Student: The target is a bacterial helix-turn-helix domain-containing protein.

Target sequence: MSATTAHSGAENGDPDGTDGLGPLLTPGEVAKMFHVNPRTVTRWARSGKITSVRTLGGHRRYLQREIEALLAPGATTIGTN

Starting nanobody sequence: AVQLQASGGGFVQPGGSLRLSCAASGFTFSYYIMGWFRQAPGKEREFVSAINGNGDVTYYADSVKGRFTISRDNSKNTVYLQMNSLRAEDTATYYCAARRLDEEDPDKGKGYWGQGTQVTVSS

Computed backbone of the complex, before any changes:
Amino acid sequence: MSATTAHSGAENGDPDGTDGLGPLLTPGEVAKMFHVNPRTVTRWARSGKITSVRTLGGHRRYLQREIEALLAPGATTIGTN
Amino acid sequence: AVQLQASGGGFVQPGGSLRLSCAASGFTFSYYIMGWFRQAPGKEREFVSAINGNGDVTYYADSVKGRFTISRDNSKNTVYLQMNSLRAEDTATYYCAARRLDEEDPDKGKGYWGQGTQVTVSS
């Protein structure tokens, strides 16, 4: 699936589902996007600033939708418009 | 003063193409993640695409993947969105955004919105 598309899937055998979480990103992918060390991304997750999930092998992954939300200027940022 | 000036919107038939540009000033362009968001009437603003400071990482919303391409030219302080195979549901005001996160708290840091440019896809 080329998709960032989320499919809700609580059922066994859902071939298109990403288990209802949507597209996931590795720590390296997030770190590259924001120009930070992957350990910084992990620290954000441990501090509750972003949500992580773990693979069956125990590796952290991050919700793409949540990372997209960090890209939007918001009330805690400084902007001219 | 920071400015983000989006341009290139217009009226186009389904299946057509448009190229949006966003010229930035007032900050060090290569330090910022650049992104495109869009808002259709009666809907919330939604993410379209983003590109990191040096241009080597791009992200796309699922609804536009394969049809839209984001790029940047750091020598011109400009980010682009090439929109191909346009559909009626792509009709929206498109906003560019610039974002530089605080390493201590990713909810903080700096961020700026542009004024937006209208894209209308209709036969």
């Amino acid at each position: 699936m080329s998709a960032t598309t989320a499919h809700s899937g609580a059922e066994n055998g859902d071939p298109d589902g990403t288990d209802g979480l949507g597209p996931l990103l590795t720590p390296g992918e997030v770190a590259k996007m924001f120009h930070v060390n992957p350990r910084t991304v992990t620290r954000w997750a441990r501090s509750g600033k972003i949500t992580s999930v773990r693979t069956l092998g125990g590796h952290r992954r991050y919700l793409q939708r949540e990372i997209e939300a960090l890209l939007a200027p918001g009330a805690t940022t400084i902007g001219t418009n | 003063a920071v400015q983000l000036q989006a341009s290139g919107g217009g009226f186009v038939q389904p299946g057509g193409s448009l190229r949006l540009s966003c010229a930035a000033s007032g900050f060090t362009f290569s330090y910022y993640i650049m992104g495109w968001f869009r808002q259709a009437p009666g809907k919330e603003r939604e993410f379209v695409s983003a590109i990191n400071g040096n241009g080597d990482v791009t992200y796309y919303a699922d609804s536009v993947k394969g049809r839209f391409t984001i790029s940047r030219d750091n020598s011109k302080n400009t980010v682009y969105l090439q929109m191909n195979s346009l559909r009626a549901e792509d009709t929206a005001t498109y906003y560019c955004a610039a974002r530089r996160l605080d390493e201590e708290d990713p909810d903080k840091g700096k961020g700026y919105w542009g004024q937006g440019t209208q894209v209308t896809v209709s036969s």

All structures and effects on binding here are computed predictions, not measurements.

Is the candidate with Leu101→Phe and Glu104→Tyr in the binder's CDR3 predicted to bind worse?

Tutor: Yes, worse. Phe101 reaches beyond target Phe34 to Trp44, Leu70 and Leu71, but Tyr104 trades a salt bridge with target Arg43 for packing and a backbone hydrogen bond to Trp44. The lost charge pair may outweigh the added contact. The starting design remains the incumbent, on which further substitutions are made.

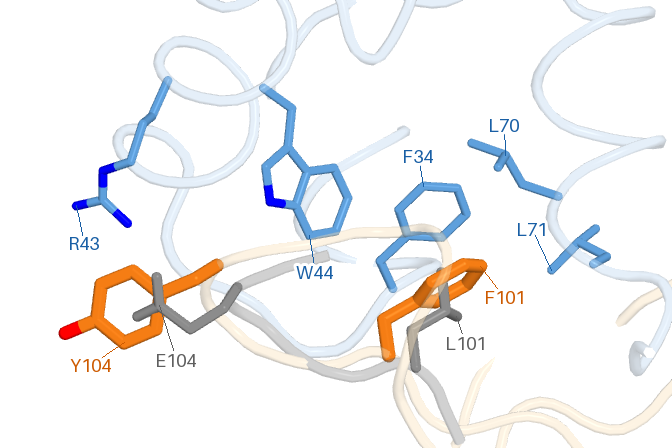
Leu101→Phe and Glu104→Tyr, with old side chains gray, new ones orange, and target Phe34, Arg43, Trp44, Leu70 and Leu71 blue. Only one of the repeated predictions is pictured each time, with dashes for its possible hydrogen bonds; only those that persist from model to model count as bonds in the text.

Student: Is predicted binding lower or higher after Ile33→Phe in CDR1 and Asn52→Leu in CDR2?

Tutor: Lower. Ile33 rests against target Met33, Phe34 and Leu71, while Asn52 hydrogen-bonds to the backbone of target Lys32. Leucine's side chain cannot make that bond, though without a reliable model of this complex the cause is uncertain.

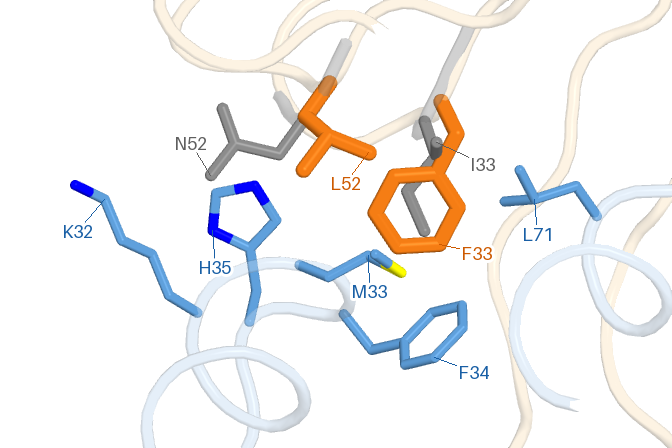
Ile33→Phe and Asn52→Leu beside target Lys32, Met33, Phe34 and Leu71.

Student: Your verdict on Ile33→Phe with Ala50→Phe in CDR2: tighter, looser or the same?

Tutor: Looser, by prediction. Phe50 presses against target Met33 and Leu71, which alanine only grazes, but Phe33 loses target Met33 and binder Asn52 loses its hydrogen bond. Two new rings may crowd this patch.

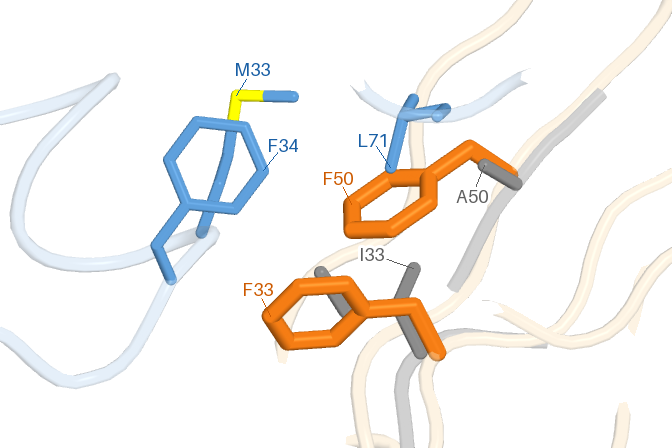
Ile33→Phe and Ala50→Phe against target Met33, Phe34 and Leu71.

Student: Where does Ile33→Phe with Gly111→Ser in CDR3 land relative to the incumbent?

Tutor: Far below it in predicted binding. Gly111 only brushes target Pro73, and the new contacts are too uncertain to read. Every candidate with Phe33 falls short, suggesting the ring fits poorly, though it never appears alone.

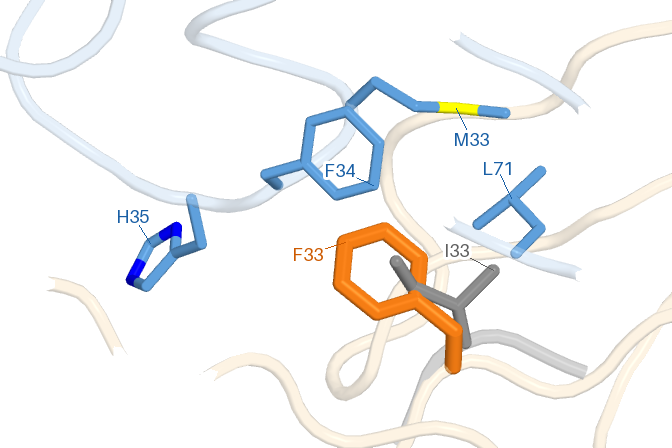
Ile33→Phe near target Met33, Phe34 and Leu71.

Student: Are Ala98→Thr and Arg99→Leu in CDR3 expected to make binding worse?

Tutor: Yes, far worse. Ala98 skims target Pro73, while Arg99 hydrogen-bonds to the backbone of target Leu70 and lies against Leu71. No dependable arrangement emerges, plausibly because leucine lacks arginine's hydrogen-bond donors.

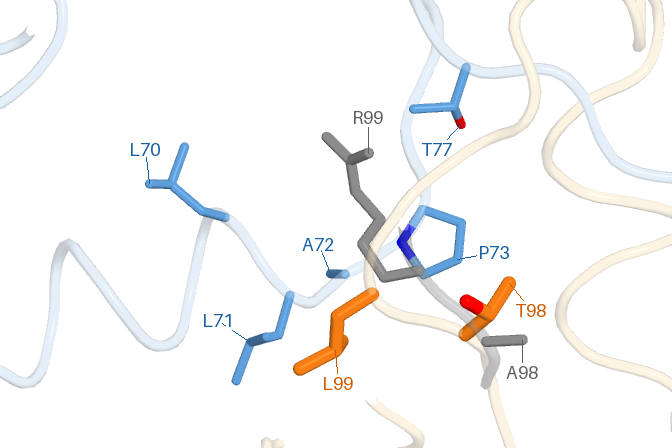
Ala98→Thr and Arg99→Leu, overlaid on the earlier design's pose, near target Leu70, Leu71 and Pro73.

Student: Is computed binding lower or higher after Leu101→Tyr and Glu103→Gln in CDR3?

Tutor: Lower. In the incumbent, Leu101 touches target Phe34, and Glu103 meets target Val36 while making backbone hydrogen bonds to Arg43 and Trp44. The candidate's placement is uncertain, but tyrosine may be too bulky or polar here.

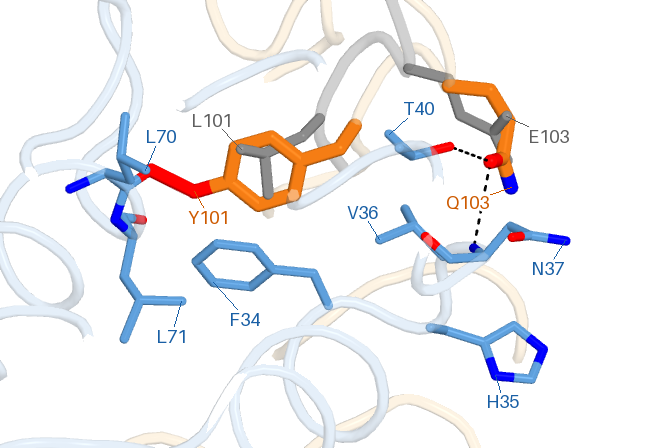
Leu101→Tyr and Glu103→Gln near target Phe34, Val36 and Leu70.

Student: Tighter, looser or the same with Ile33→Arg and Glu103→Ile?

Tutor: Much looser, the prediction says, with no trustworthy binding geometry. Arginine would bring a charge to the hydrophobic target patch that Ile33 covers, and branched Ile103 might distort the loop's backbone bonds. Either could be responsible.

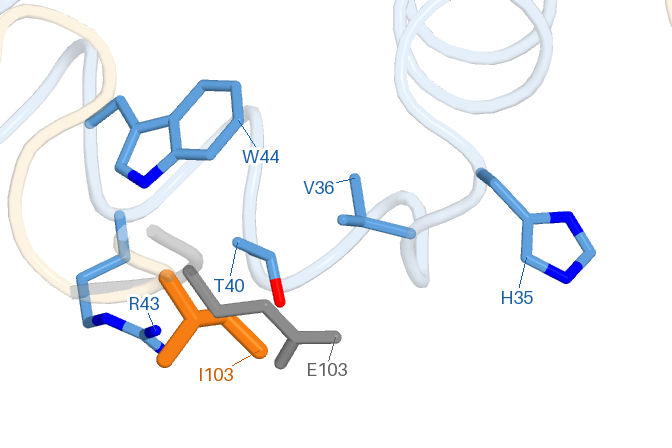
Glu103→Ile beside target Val36, Arg43 and Trp44.

Student: Where do Asn54→Ser in CDR2 and Leu101→Asp land against the incumbent?

Tutor: Below it in modelled binding. Asn54 originally contacts target His35, and the replacements cannot be placed reliably. Aspartate beside target Phe34 would probably shed water without gaining a charged partner.

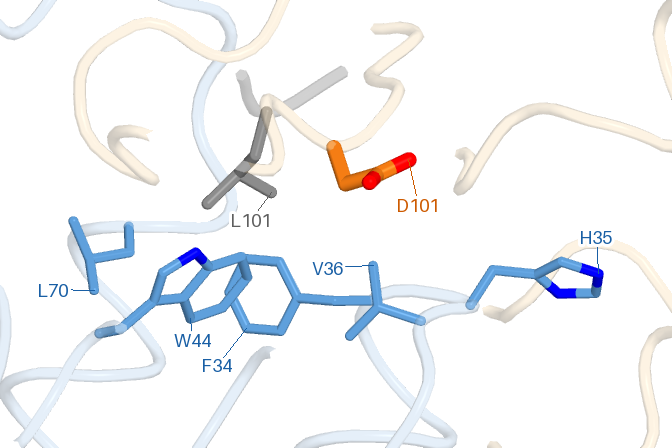
Leu101→Asp near target Phe34, Trp44 and Leu70.

Student: Is the candidate with Asn52→Asp and, in CDR3, Pro106→Gly predicted to bind worse?

Tutor: Yes, far worse, and its position on the target is unresolved. Pro106 nestles against target Trp44, Lys49 and Leu70, so glycine probably removes packing and loosens the loop. Aspartate also lacks the amide with which Asn52 can bond to the target's backbone.

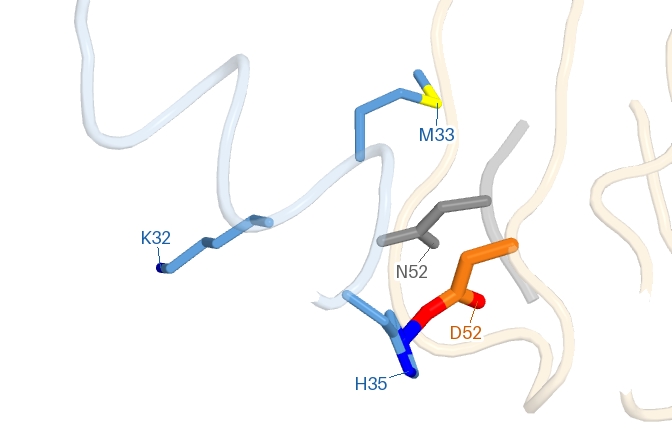
Asn52→Asp beside target Lys32, Met33 and His35.

Student: Is expected binding lower or higher after Ile33→Leu and Glu104→Asp?

Tutor: Lower. Leu33 keeps the same hydrophobic partners, and Asp104 keeps the salt bridge to target Arg43. Binder Tyr59 loses a hydrogen bond to the backbone of target Glu29, but the contacts don't clearly explain the drop.

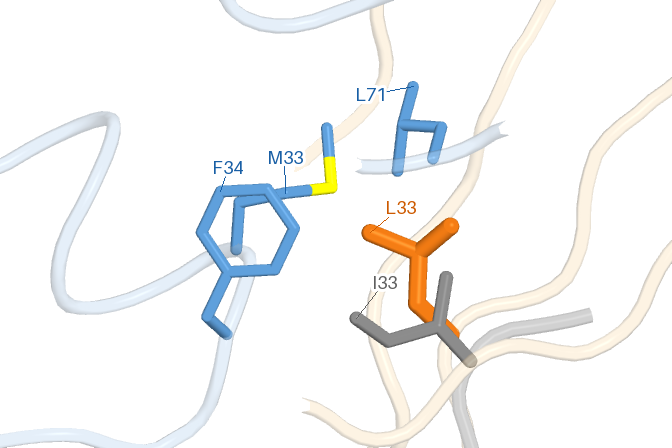
Ile33→Leu against target Met33, Phe34 and Leu71.

Student: What is the verdict on Asp56→Ile in CDR2 with Leu101→Tyr?

Tutor: Much looser predicted binding. Asp56 has no consistent target partner beforehand, and the new complex is too uncertain to interpret. Leucine may simply suit the surface by target Phe34 better than rings or a charge do, though no candidate isolates this.

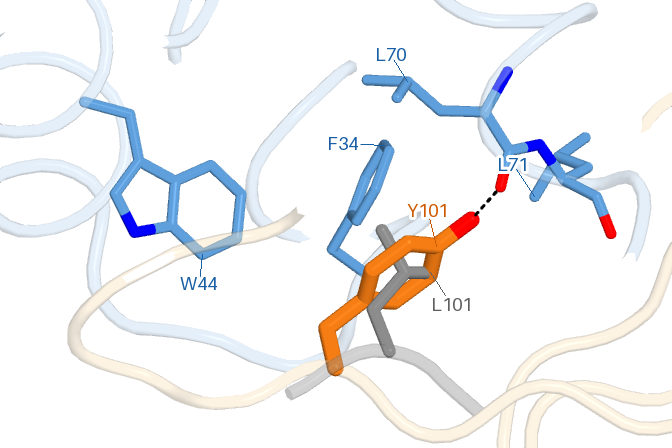
Leu101→Tyr near target Phe34, Trp44, Leu70 and Leu71.

Student: Where does Asn52→Ser with Gly109→Leu in CDR3 land?

Tutor: Far below the incumbent, with no convincing predicted complex. Serine may be too short to reach the backbone of target Lys32. Gly109 makes no lasting target contact, so any cost there might come from loop shape.

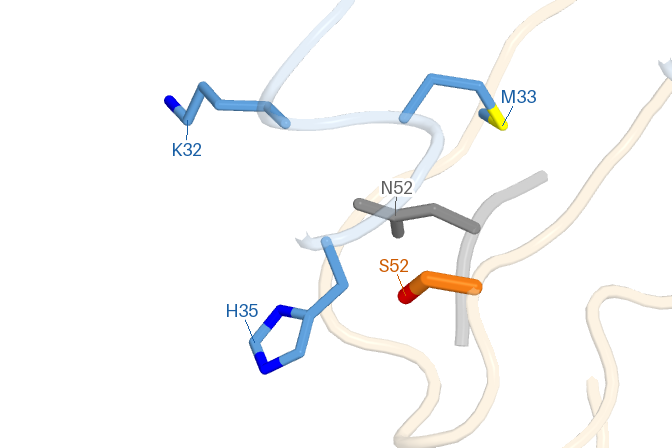
Asn52→Ser beside target Lys32, Met33 and His35.

Student: Are Tyr59→His in CDR2 and Asp107→Lys in CDR3 expected to make binding worse?

Tutor: No, better. Tyr59 lies on target Leu25 and Met33 and bonds to the Glu29 backbone, whereas His59 meets target Gln64 and hydrogen-bonds to Glu68. Asp107 hardly reaches the target, but Lys107 bonds to the backbone of target Lys49. Either new polar contact could help, and both substitutions enter the new incumbent.

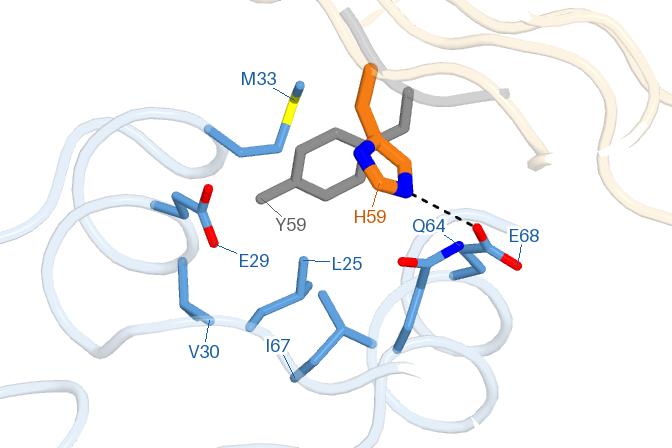
Tyr59→His among target Leu25, Glu29, Met33, Gln64 and Glu68.

Student: Is predicted binding lower or higher after Tyr31→Arg in CDR1 and Val57→Ser in CDR2?

Tutor: Higher, so both carry forward. Neither residue at binder position 31 steadily touches the target, and Ser57 keeps valine's contact with target Lys32 while losing Met33. A small polar group may suit the lysine's surroundings, but the contacts leave the gain unexplained.

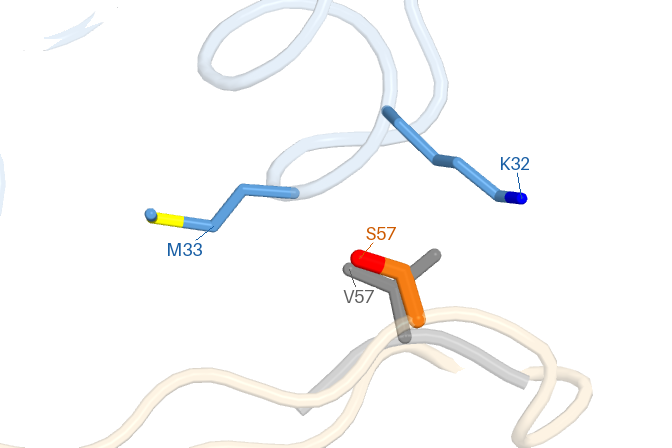
Val57→Ser beside target Lys32 and Met33.

Student: Tighter, looser or the same with Glu103→Pro and the reversion Lys107→Asp?

Tutor: Tighter, as modelled, making this the incumbent. Pro103 gives up target Val36 but makes backbone hydrogen bonds to both Arg43 and Trp44, where the previous incumbent's Glu103 bonds only to Trp44. Asp107 replaces lysine's backbone bond with a salt bridge to target Lys49, and binder Ile33 and Ala50 settle against target Met33. Proline may steady the loop, though the two effects cannot be separated.

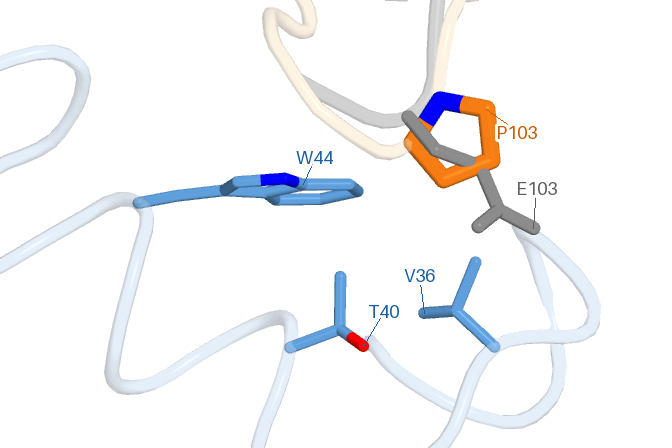
Glu103→Pro near target Val36, Thr40 and Trp44.

Student: Where do Arg99→Lys and Pro103→Ser land relative to that incumbent?

Tutor: Far below it in computed binding. Lys99 still bonds to the backbone of target Leu70 and adds Ala72, while Ser103 keeps proline's backbone bonds. However, binder Ile33 and Ala50 lose target Met33, and Ala50 also loses Leu71. An extra hydrogen bond apparently cannot offset poorer hydrophobic seating.

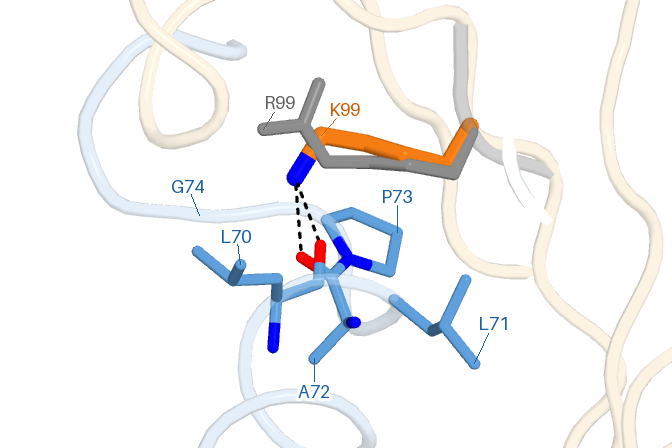
Arg99→Lys beside target Leu70, Leu71 and Ala72.

Student: Is the candidate with Ile51→Thr and Ser57→Asp in CDR2 predicted to bind worse?

Tutor: Yes, worse. Binder position 51 only grazes target Met33 either way. Asp57 stays against target Lys32 and bonds to the Met33 backbone, but loses the Met33 packing that Ser57 has by now regained. Binder Ala50 loses its packing and Asp56 its backbone bond to target Lys32, suggesting that CDR2 shifts.

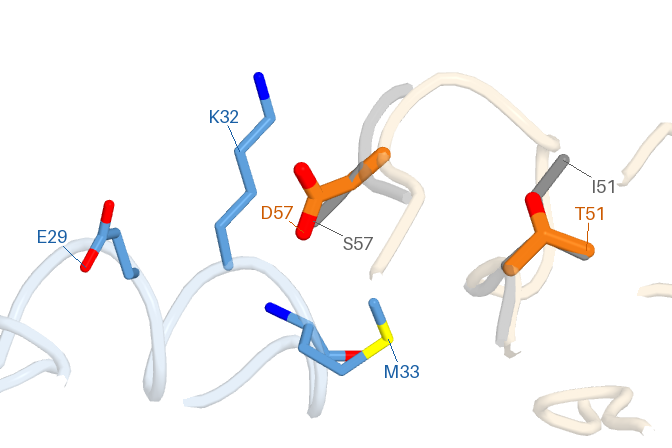
Ile51→Thr and Ser57→Asp near target Glu29, Lys32 and Met33.

Student: Is modelled binding lower or higher after Pro103→Tyr and Pro106→Met?

Tutor: Much lower. Tyr103 gains target Val36 but loses the backbone bond to Arg43. Met106 adds target Ile50 to proline's contacts, yet binder Asp105 loses its salt bridge to target Lys49. Removing both prolines may relax a loop shape that these polar contacts need.

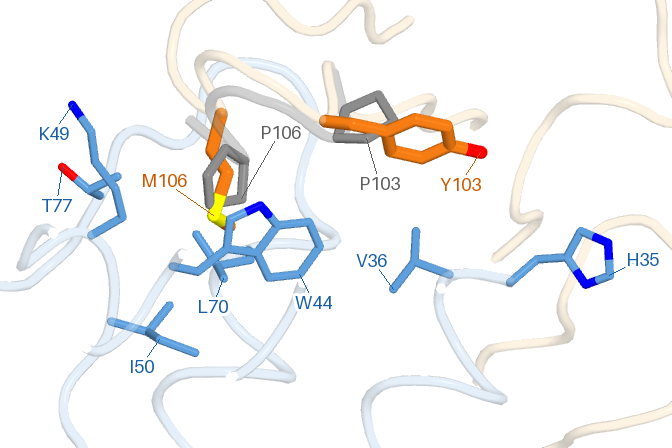
Pro103→Tyr and Pro106→Met among target Val36, Trp44, Lys49, Ile50 and Leu70.

Student: Which design is best overall?

Tutor: The incumbent carrying Tyr31→Arg, Val57→Ser, Tyr59→His and Glu103→Pro. It is predicted to bind far better than the starting design, with a confidently modelled interface.

Final sequence: AVQLQASGGGFVQPGGSLRLSCAASGFTFSRYIMGWFRQAPGKEREFVSAINGNGDSTHYADSVKGRFTISRDNSKNTVYLQMNSLRAEDTATYYCAARRLDPEDPDKGKGYWGQGTQVTVSS

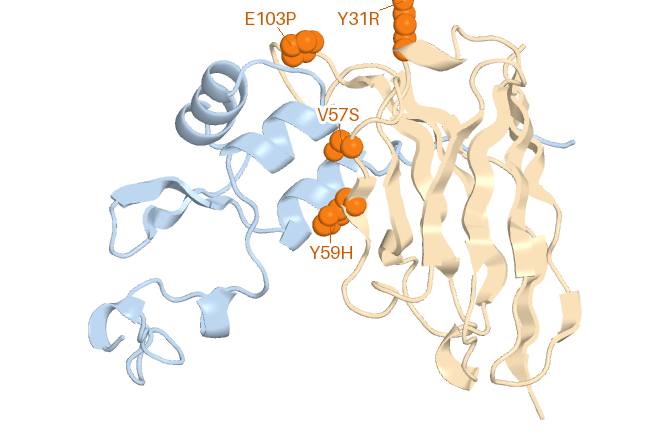
The whole final complex, with the target pale blue, the binder pale orange and side chains that differ from the start as orange spheres.

Student: What does this target want from a binder?

Tutor: The predictions favor modestly sized hydrophobic side chains, binder Ile33, Ala50 and Leu101, over the patch formed by target Met33, Phe34, Trp44, Leu70 and Leu71. The framework aromatics Phe37, Phe47 and Trp113 cover the adjoining surface around target Leu71, Ala72 and Pro73, while binder Asn52 and Arg99 hydrogen-bond to the target's backbone.

In CDR2 they favor a small polar Ser57 beside target Lys32, and His59 facing target Glu68. In CDR3 they favor prolines at 103 and 106 near target Trp44, with Asp105 and Asp107 pairing with target Lys49.

They disfavor rings or charges at binder positions 33 and 101, replacing Asn52 or Arg99, and removing the prolines, even when new contacts appear. Since the substitutions come in pairs, each single-position preference remains an inference.